Q: The target is Hypoxic response protein 1 from Pseudomonadota: MKVKDVMHKGTTCVEPSTSVREIAKRMREGDIGAIPVKADNRLVGIVTDRDITCRALADSGDLAKMTAKDVMTKDVVCCSPDDDIKVAIEAMEAKQIRRLPVTDSHKTMIGMLSLGDISHKVSKELSGEALRAVSGHHA

The starting binder is a nanobody: QLQLVESGGGLVQAGGSMRLSCAASGTEFAKYMGWHRQAPGKQRELVAKIAYSYPTYDDSVKGRFTISRDNTKNTVYLQMNSLKVEDTAVYYCAAQGPLSNVFDYWGQGTQVTVSS

Predicted starting complex, target first:
């Protein structure tokens, strides 16, 4: 099972110039804790709710002027659409994160993989196998 | 910045064994680390790669080579057994950097020569 078979294609991203206030609104509206930052169609970082708390709110600077560029995390583990899901799970465990950006070989943002996506896909496959097994009919 | 230093190369007889080491230094830990090789006049090719605990091998080395990783020493190893003359090449350690899913960082290479 590959990342591309499980991932959520296309994702809402922000630009480096997007204000922290706007990012927080998108996090609330989407019920998400991490938003990728994209420039020139390439992933350049991720803003987390922890980034906003620790880097925007704790700083003495003017919060109204702070942007994704000011607070984003740049040390980001990505996965490839062709990676085995087991590799992605190990990355989530090692980094203690629940979401990974999916990029191609040119750093183009393709989508997002979450632990929830993996769980949902596995559950659907198990349910489909059980249904086929109990249906057992012939034409 | 991630820096990679290979060691362990040299001359070995066909059928013999050799272990390559690659020490990584820097502020980040790569998802993939691996070994590539380049024989004279040939293109560089992937030999083996490892993502955390999950290894992948080129078909030409399966069953003979083993890649492993010691996260406490920030080191990746390539154990090469049953060596053949066609395994003669410069072996390069490589790693993926942040925001990337390609091998962006490369060591200097170490020569492995297998004599008949």
């Amino acid at each position: 099972m590959k990342v591309k078979d499980v991932m959520h294609k296309g994702t809402t991203c922000v630009e480096p110039s997007t204000s922290v206030r706007e990012i927080a609104k998108r996090m609330r509206e989407g019920d998400i804790g991490a938003i990728p930052v994209k420039a020139d169609n390439r992933l350049v970082g991720i803003v987390t709710d922890r980034d906003i708390t620790c880097r925007a709110l704790a700083d003495s600077g003017d919060l109204a002027k702070m942007t994704a560029k000011d607070v984003m995390t740049k040390d980001v583990v990505c996965c490839s659409p062709d990676d085995d899901i087991k590799v992605a799970i190990e990355a989530m465990e090692a980094k203690q994160i629940r979401r990974l950006p999916v990029t191609d070989s040119h750093k183009t943002m393709i989508g997002m993989l979450s632990l929830g996506d993996i769980s949902h896909k596995v559950s659907k496959e198990l349910s489909g196998e059980a249904l086929r097994a109990v249906s057992g009919h012939h034409a | 910045q991630l820096q990679l230093v290979e060691s362990g190369g040299g001359l070995v007889q066909a059928g013999g064994s050799m272990r390559l080491s690659c020490a990584a230094s820097g502020t980040e830990f790569a998802k993939y680390m691996g070994w590539h090789r380049q024989a004279p006049g040939k293109q560089r090719e992937l030999v083996a790669k490892i993502a955390y605990s999950y290894p992948t091998y080129d078909d030409s080395v399966k069953g003979r080579f083993t890649i492993s990783r010691d996260n406490t020493k920030n080191t990746v190893y390539l154990q090469m057994n049953s060596l053949k003359v066609e395994d003669t090449a410069v072996y390069y350690c490589a790693a993926q950097g942040p925001l990337s899913n390609v091998f962006d960082y490369w060591g200097q290479g170490t020569q492995v020569t297998v004599s008949s």

Where does it sit?

A: Against the target's helical surface from Lys86 to Lys95, strand residues including Leu43, Val44 and Thr103, and loops carrying Lys74 to Ser80, Asp83 and Lys107. Numbering is sequential along each chain, not an antibody scheme. All structures and effects on binding are computed rather than measured. Each mutant is built on and compared with the reference, the best design so far.

Q: Would you expect Lys31Phe + Tyr52Phe to loosen the binder's hold?

A: No, the predicted hold tightens, and this mutant becomes the reference. In CDR1, position 31 gives up a salt bridge to target Asp83 and a hydrogen bond to Cys78, but adds Ala91 to its contacts with Val77 and Val87. Binder Phe29 also reaches target Val77, while Phe52 in CDR2 keeps tyrosine's contacts. A ring plausibly suits this nonpolar patch, though neither swap is isolated.

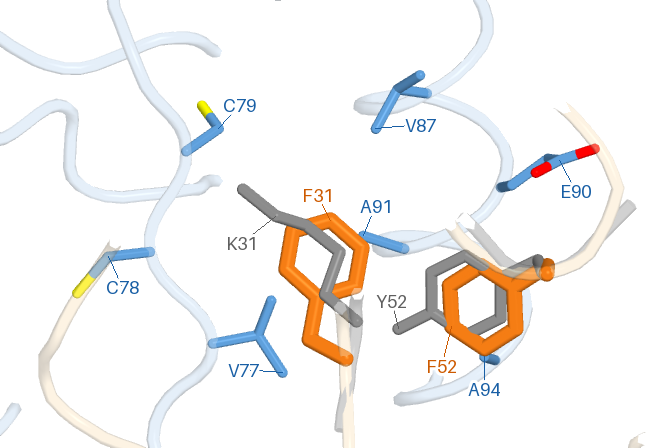
Lys31Phe + Tyr52Phe near target Val77, Val87 and Ala91, with old side chains gray, new ones orange and target residues blue. Each close-up shows one of several predicted models, with close polar atoms joined by dashes; only those that persist from model to model count as bonds in the text.

Q: What is the expected outcome of Phe29His + Asn101Gly?

A: Probably much diminished binding, with no reliable placement on the target. Phe29 lies against target Val77 and Lys95, and Asn101 in CDR3 hydrogen-bonds to target Thr103. Either loss could matter.

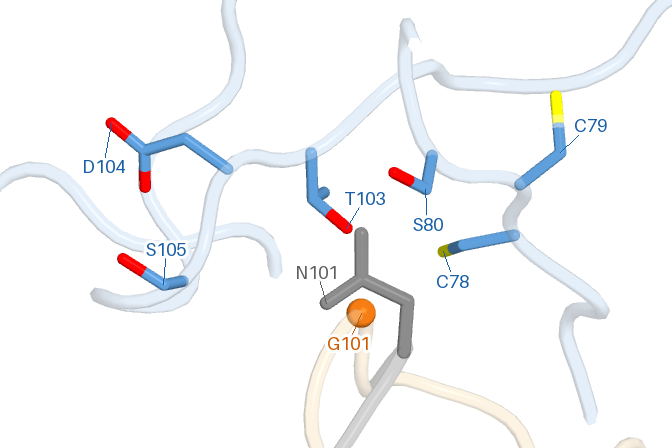
Asn101Gly near target Ser80 and Thr103.

Q: By your best estimate, does Phe31Trp + Tyr54Leu strengthen, weaken or preserve binding?

A: Preserves it, by this estimate, so the reference stays. Trp31 keeps only target Val77, Leu54 trades target Asp84 for Glu90, and binder Phe52 gains a backbone hydrogen bond to that glutamate. Gains and losses may cancel.

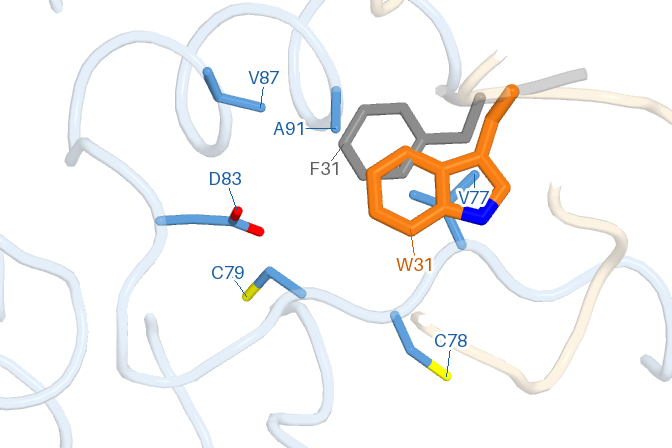
Phe31Trp near target Val77, Val87 and Ala91.

Q: Does Ala51His + Leu99Trp retain, exceed or fall short of the reference's binding?

A: It falls far short in the prediction, and no convincing complex forms. Leu99 in CDR3 nestles among target Leu43, Val44, Lys74 and Val76, while Ala51 in CDR2 just grazes target Val87 and Glu90. Either larger replacement might not fit.

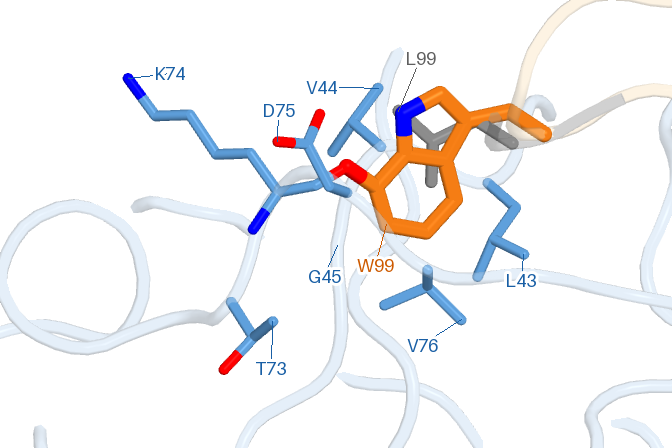
Leu99Trp near target Leu43, Val44 and Val76.

Q: Is the Ser100Gln mutant a stronger binder?

A: No, it is predicted to be far weaker, with no settled position. Ser100 rests against target Lys107, and a longer side chain may crowd this part of CDR3.

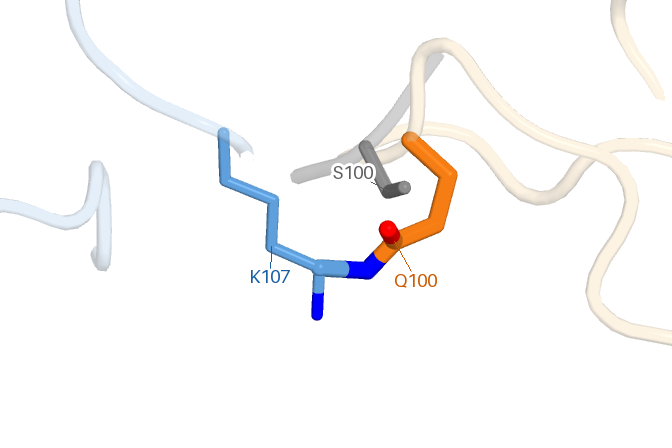
Ser100Gln beside target Lys107.

Q: If the binder carried Phe52Arg, would binding get stronger?

A: No, modelled binding stays about the same, and the reference stands. Arg52 keeps target Ala94 and bonds to Glu90 through its backbone, but loses Ala91. New hydrogen bonds from binder Gln96 and Asn101 may help compensate.

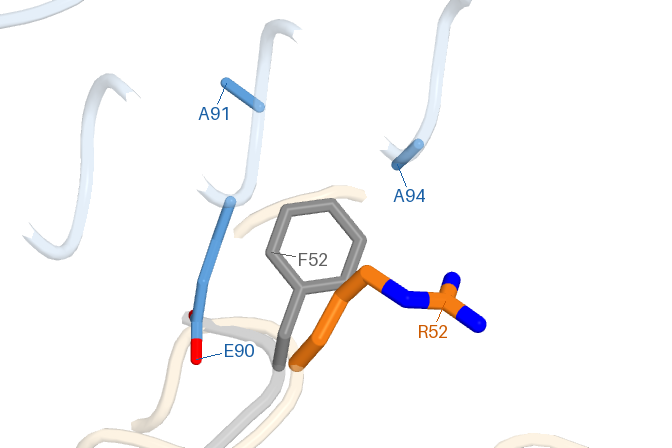
Phe52Arg near target Glu90, Ala91 and Ala94.

Q: Would you expect Ser100Ile to loosen the hold?

A: Yes, it loosens sharply in the model, leaving the binder's placement uncertain. Polar glutamine and nonpolar isoleucine both fail beside target Lys107, which suggests a problem of size or loop shape.

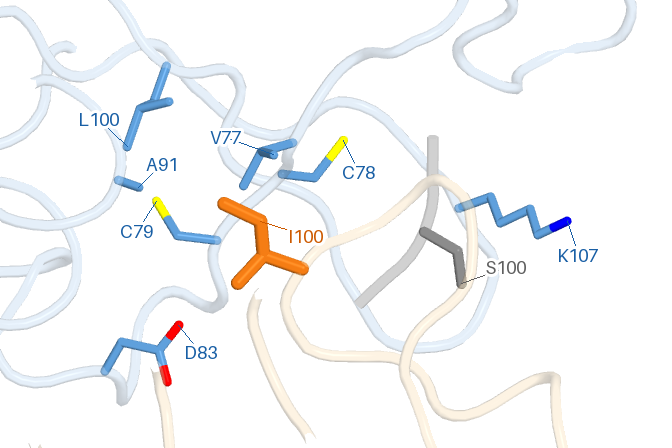
Ser100Ile laid onto the reference's pose, with target Cys78, Cys79 and Lys107.

Q: What outcome is expected for Leu99Ser?

A: Probably greatly diminished binding. Ser99 makes a backbone hydrogen bond to target Lys107, but loses leucine's nonpolar contacts and its backbone pairing with target Val76. Binder Phe29 also leaves target Val77.

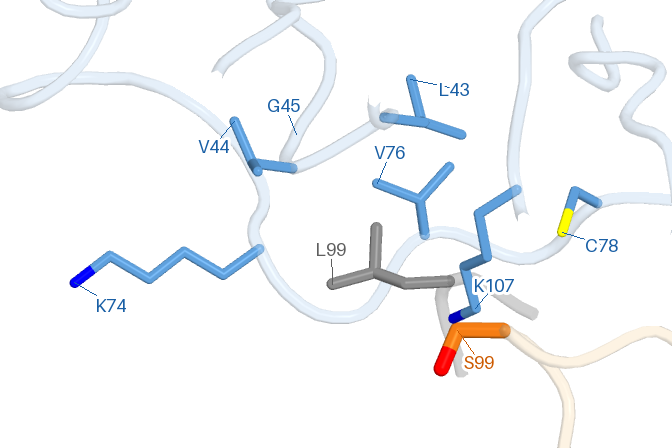
Leu99Ser with target Leu43, Val44, Val76 and Lys107.

Q: What is your best estimate for Leu99Gly?

A: It weakens binding greatly, by this estimate. The backbone pairing with target Val76 survives, but the side-chain packing goes, as does binder Pro98's contact with target Asp75. The backbone bond alone seems insufficient.

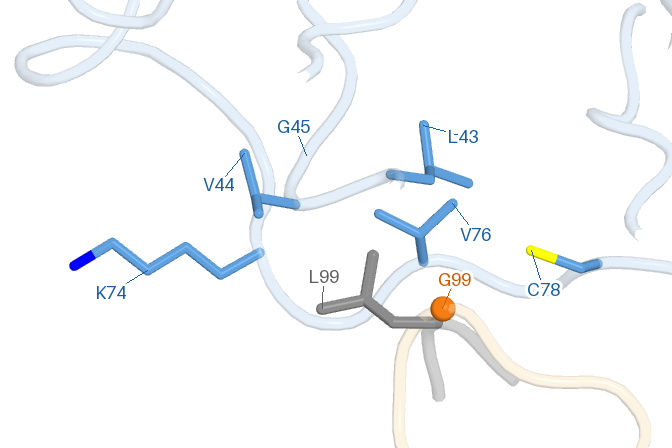
Leu99Gly near target Leu43, Val44 and Val76.

Q: Does Asn101Ser match, exceed or fall short of the reference?

A: It exceeds it in predicted binding and becomes the new reference. Ser101 keeps the contact with target Ser80 and the hydrogen bonds to Thr103, adds another from its own backbone, and touches Cys79. Binder Phe29 gains a backbone bond to target Asp75. The shorter side chain may let CDR3 sit closer.

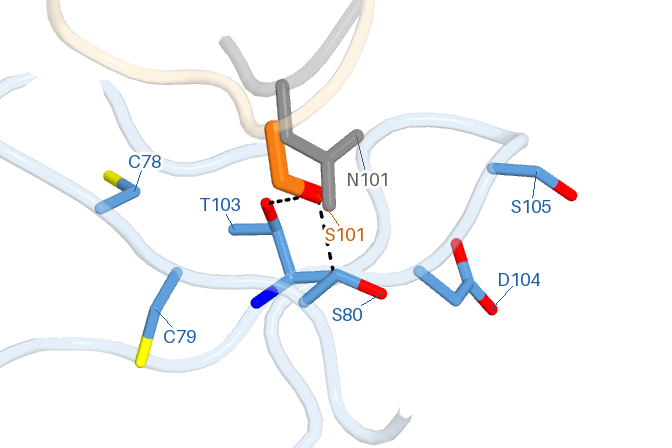
Asn101Ser near target Cys79, Ser80 and Thr103.

Q: Is the Tyr54His mutant a stronger binder?

A: No, it is predicted to bind about as well, so tyrosine stays. This CDR2 position exchanges packing against target Lys86 and Glu90 for a Val87 contact and a hydrogen bond to Glu90, apparently an even trade.

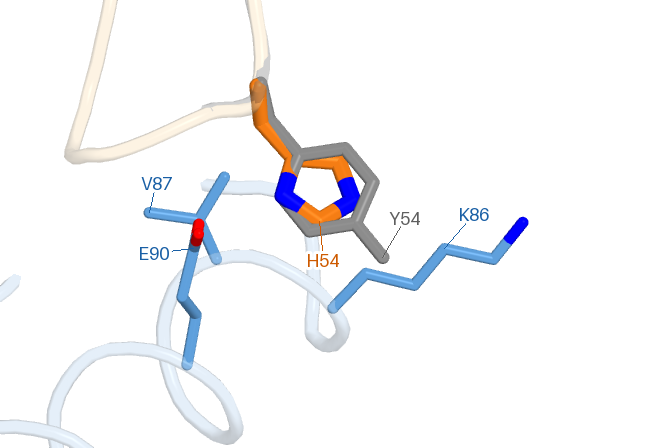
Tyr54His near target Lys86, Val87 and Glu90.

Q: With Ala51Phe + Val102Thr, would binding get stronger?

A: No, it is expected to weaken severely, with no dependable arrangement on the target. Phe51 may crowd target Val87 and Glu90, while Thr102 puts a hydroxyl where valine meets target Ser105 and Lys107. Their effects cannot be separated.

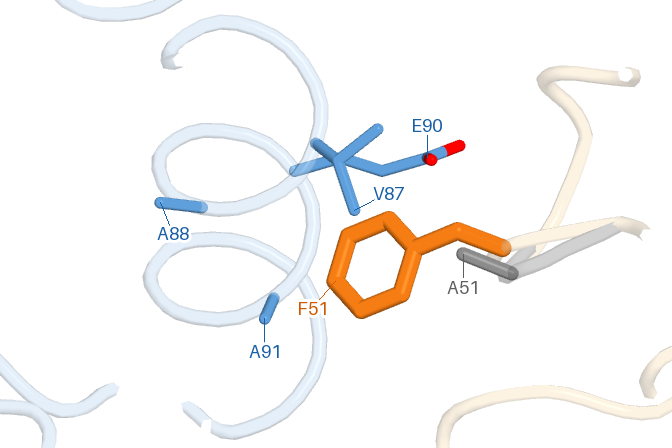
Ala51Phe laid onto the reference's pose, near target Val87 and Glu90.

Q: Would you expect Ser101Gly to loosen the hold?

A: Yes, the computed hold is far looser. Gly101 makes no lasting contact, and binder Phe29 and Pro98 lose their links to target Asp75. Removing the hydroxyl and adding flexibility probably unsettles the loop.

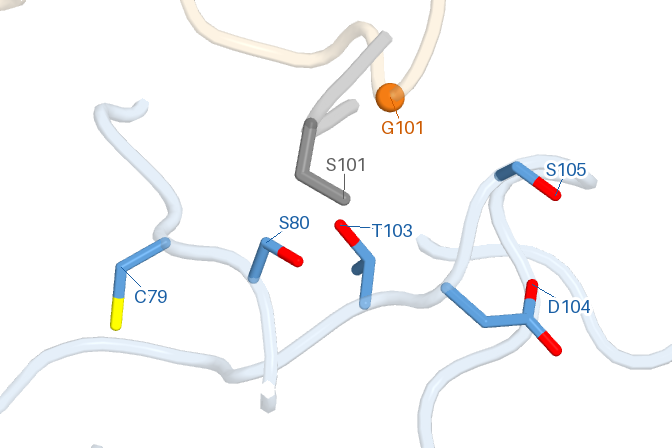
Ser101Gly near target Cys79, Ser80 and Thr103.

Q: What is the expected outcome of Tyr32Arg + Phe52Arg?

A: Probably improved binding, and both swaps enter the reference. Arg32 in CDR1 replaces tyrosine's hydrogen bond to target Asp83 with a salt bridge. Arg52 still meets target Glu90 and Ala94, and binder Phe29, Phe31 and Ala51 gain helix contacts, though Phe29's backbone bond and Tyr54's packing against target Glu90 go. Phe52Arg alone is neutral on an earlier reference, which hints that the new charge pair matters, but the swaps may act together.

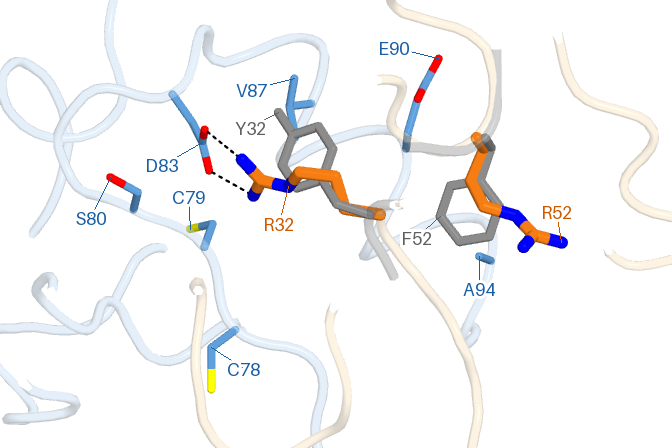
Tyr32Arg + Phe52Arg near target Asp83, Glu90 and Ala94.

Q: Would you estimate that Ser100Ile + Ser101Arg strengthens, weakens or preserves binding?

A: Weakens it greatly, by this estimate, and no clear binding mode emerges. Ser100Ile is already damaging alone. Arg101 may also disrupt the bonds to target Thr103, but its share is unknown.

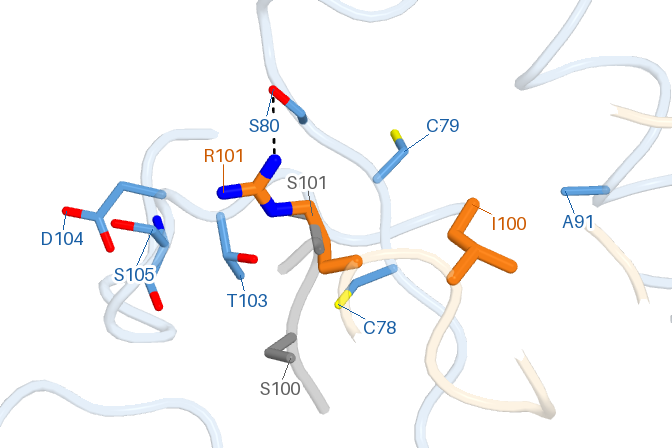
Ser100Ile + Ser101Arg near target Cys79, Ser80 and Thr103.

Q: How does Phe31Gly + Pro98Trp compare with the reference?

A: Its predicted binding falls far short. Trp98 adds contacts with target Val76 and Val77, but Gly31 only brushes Val77, and binder Phe29 loses its packing too. The loss of CDR1's aromatic contacts may outweigh the gain, though neither swap is isolated.

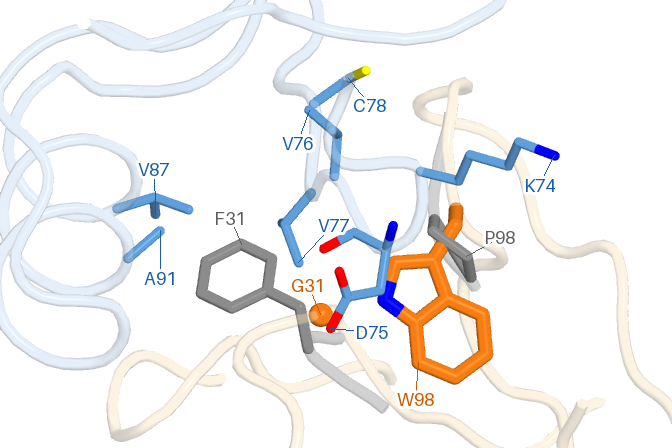
Phe31Gly + Pro98Trp near target Asp75, Val76, Val77 and Val87.

Q: Is the Phe29Trp mutant a stronger binder?

A: No, it binds about as well in the model, so phenylalanine stays. Both rings lie against target Val77, Ala94 and Lys95, and the larger one finds no new partner.

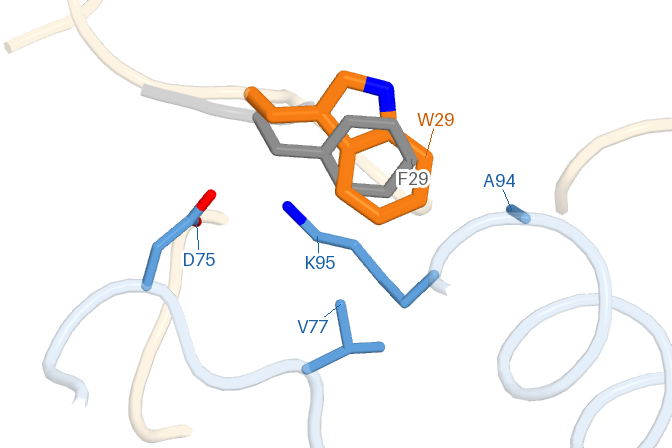
Phe29Trp near target Val77, Ala94 and Lys95.

Q: Which design comes out best overall?

A: The one carrying Lys31Phe + Tyr32Arg + Tyr52Arg + Asn101Ser, predicted to bind far better than the start through a confidently modelled interface: QLQLVESGGGLVQAGGSMRLSCAASGTEFAFRMGWHRQAPGKQRELVAKIARSYPTYDDSVKGRFTISRDNTKNTVYLQMNSLKVEDTAVYYCAAQGPLSSVFDYWGQGTQVTVSS

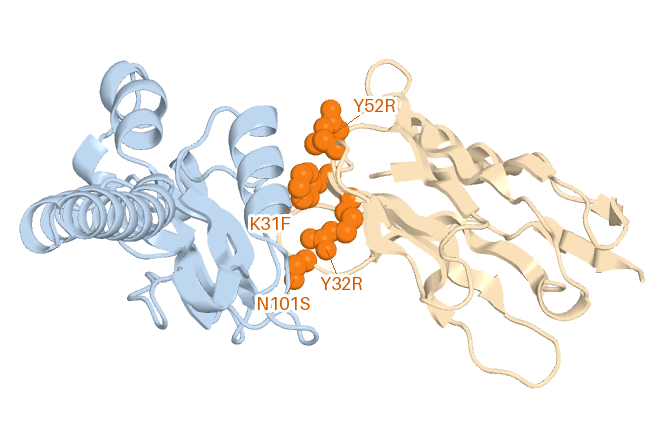
The final complex, with the target pale blue, the binder pale orange and side chains that differ from the start as orange spheres.

Q: What does this target want from a binder?

A: In CDR3, the predictions favor leucine at 99 against target Leu43, Val44 and Val76, a small serine at 100, and serine at 101 to hydrogen-bond with target Thr103. In CDR1, they favor aromatic rings at 29 and 31 over target Val77 and the helix, and probably a positive charge at 32 facing target Asp83. CDR2 is more forgiving, accepting phenylalanine or arginine at 52 and tyrosine or histidine at 54.

They argue against shrinking binder Leu99, enlarging Ser100 or putting glycine at 101. Bulky residues at 51 or 99 and glycine at 31 also look risky, though that evidence comes only from paired swaps.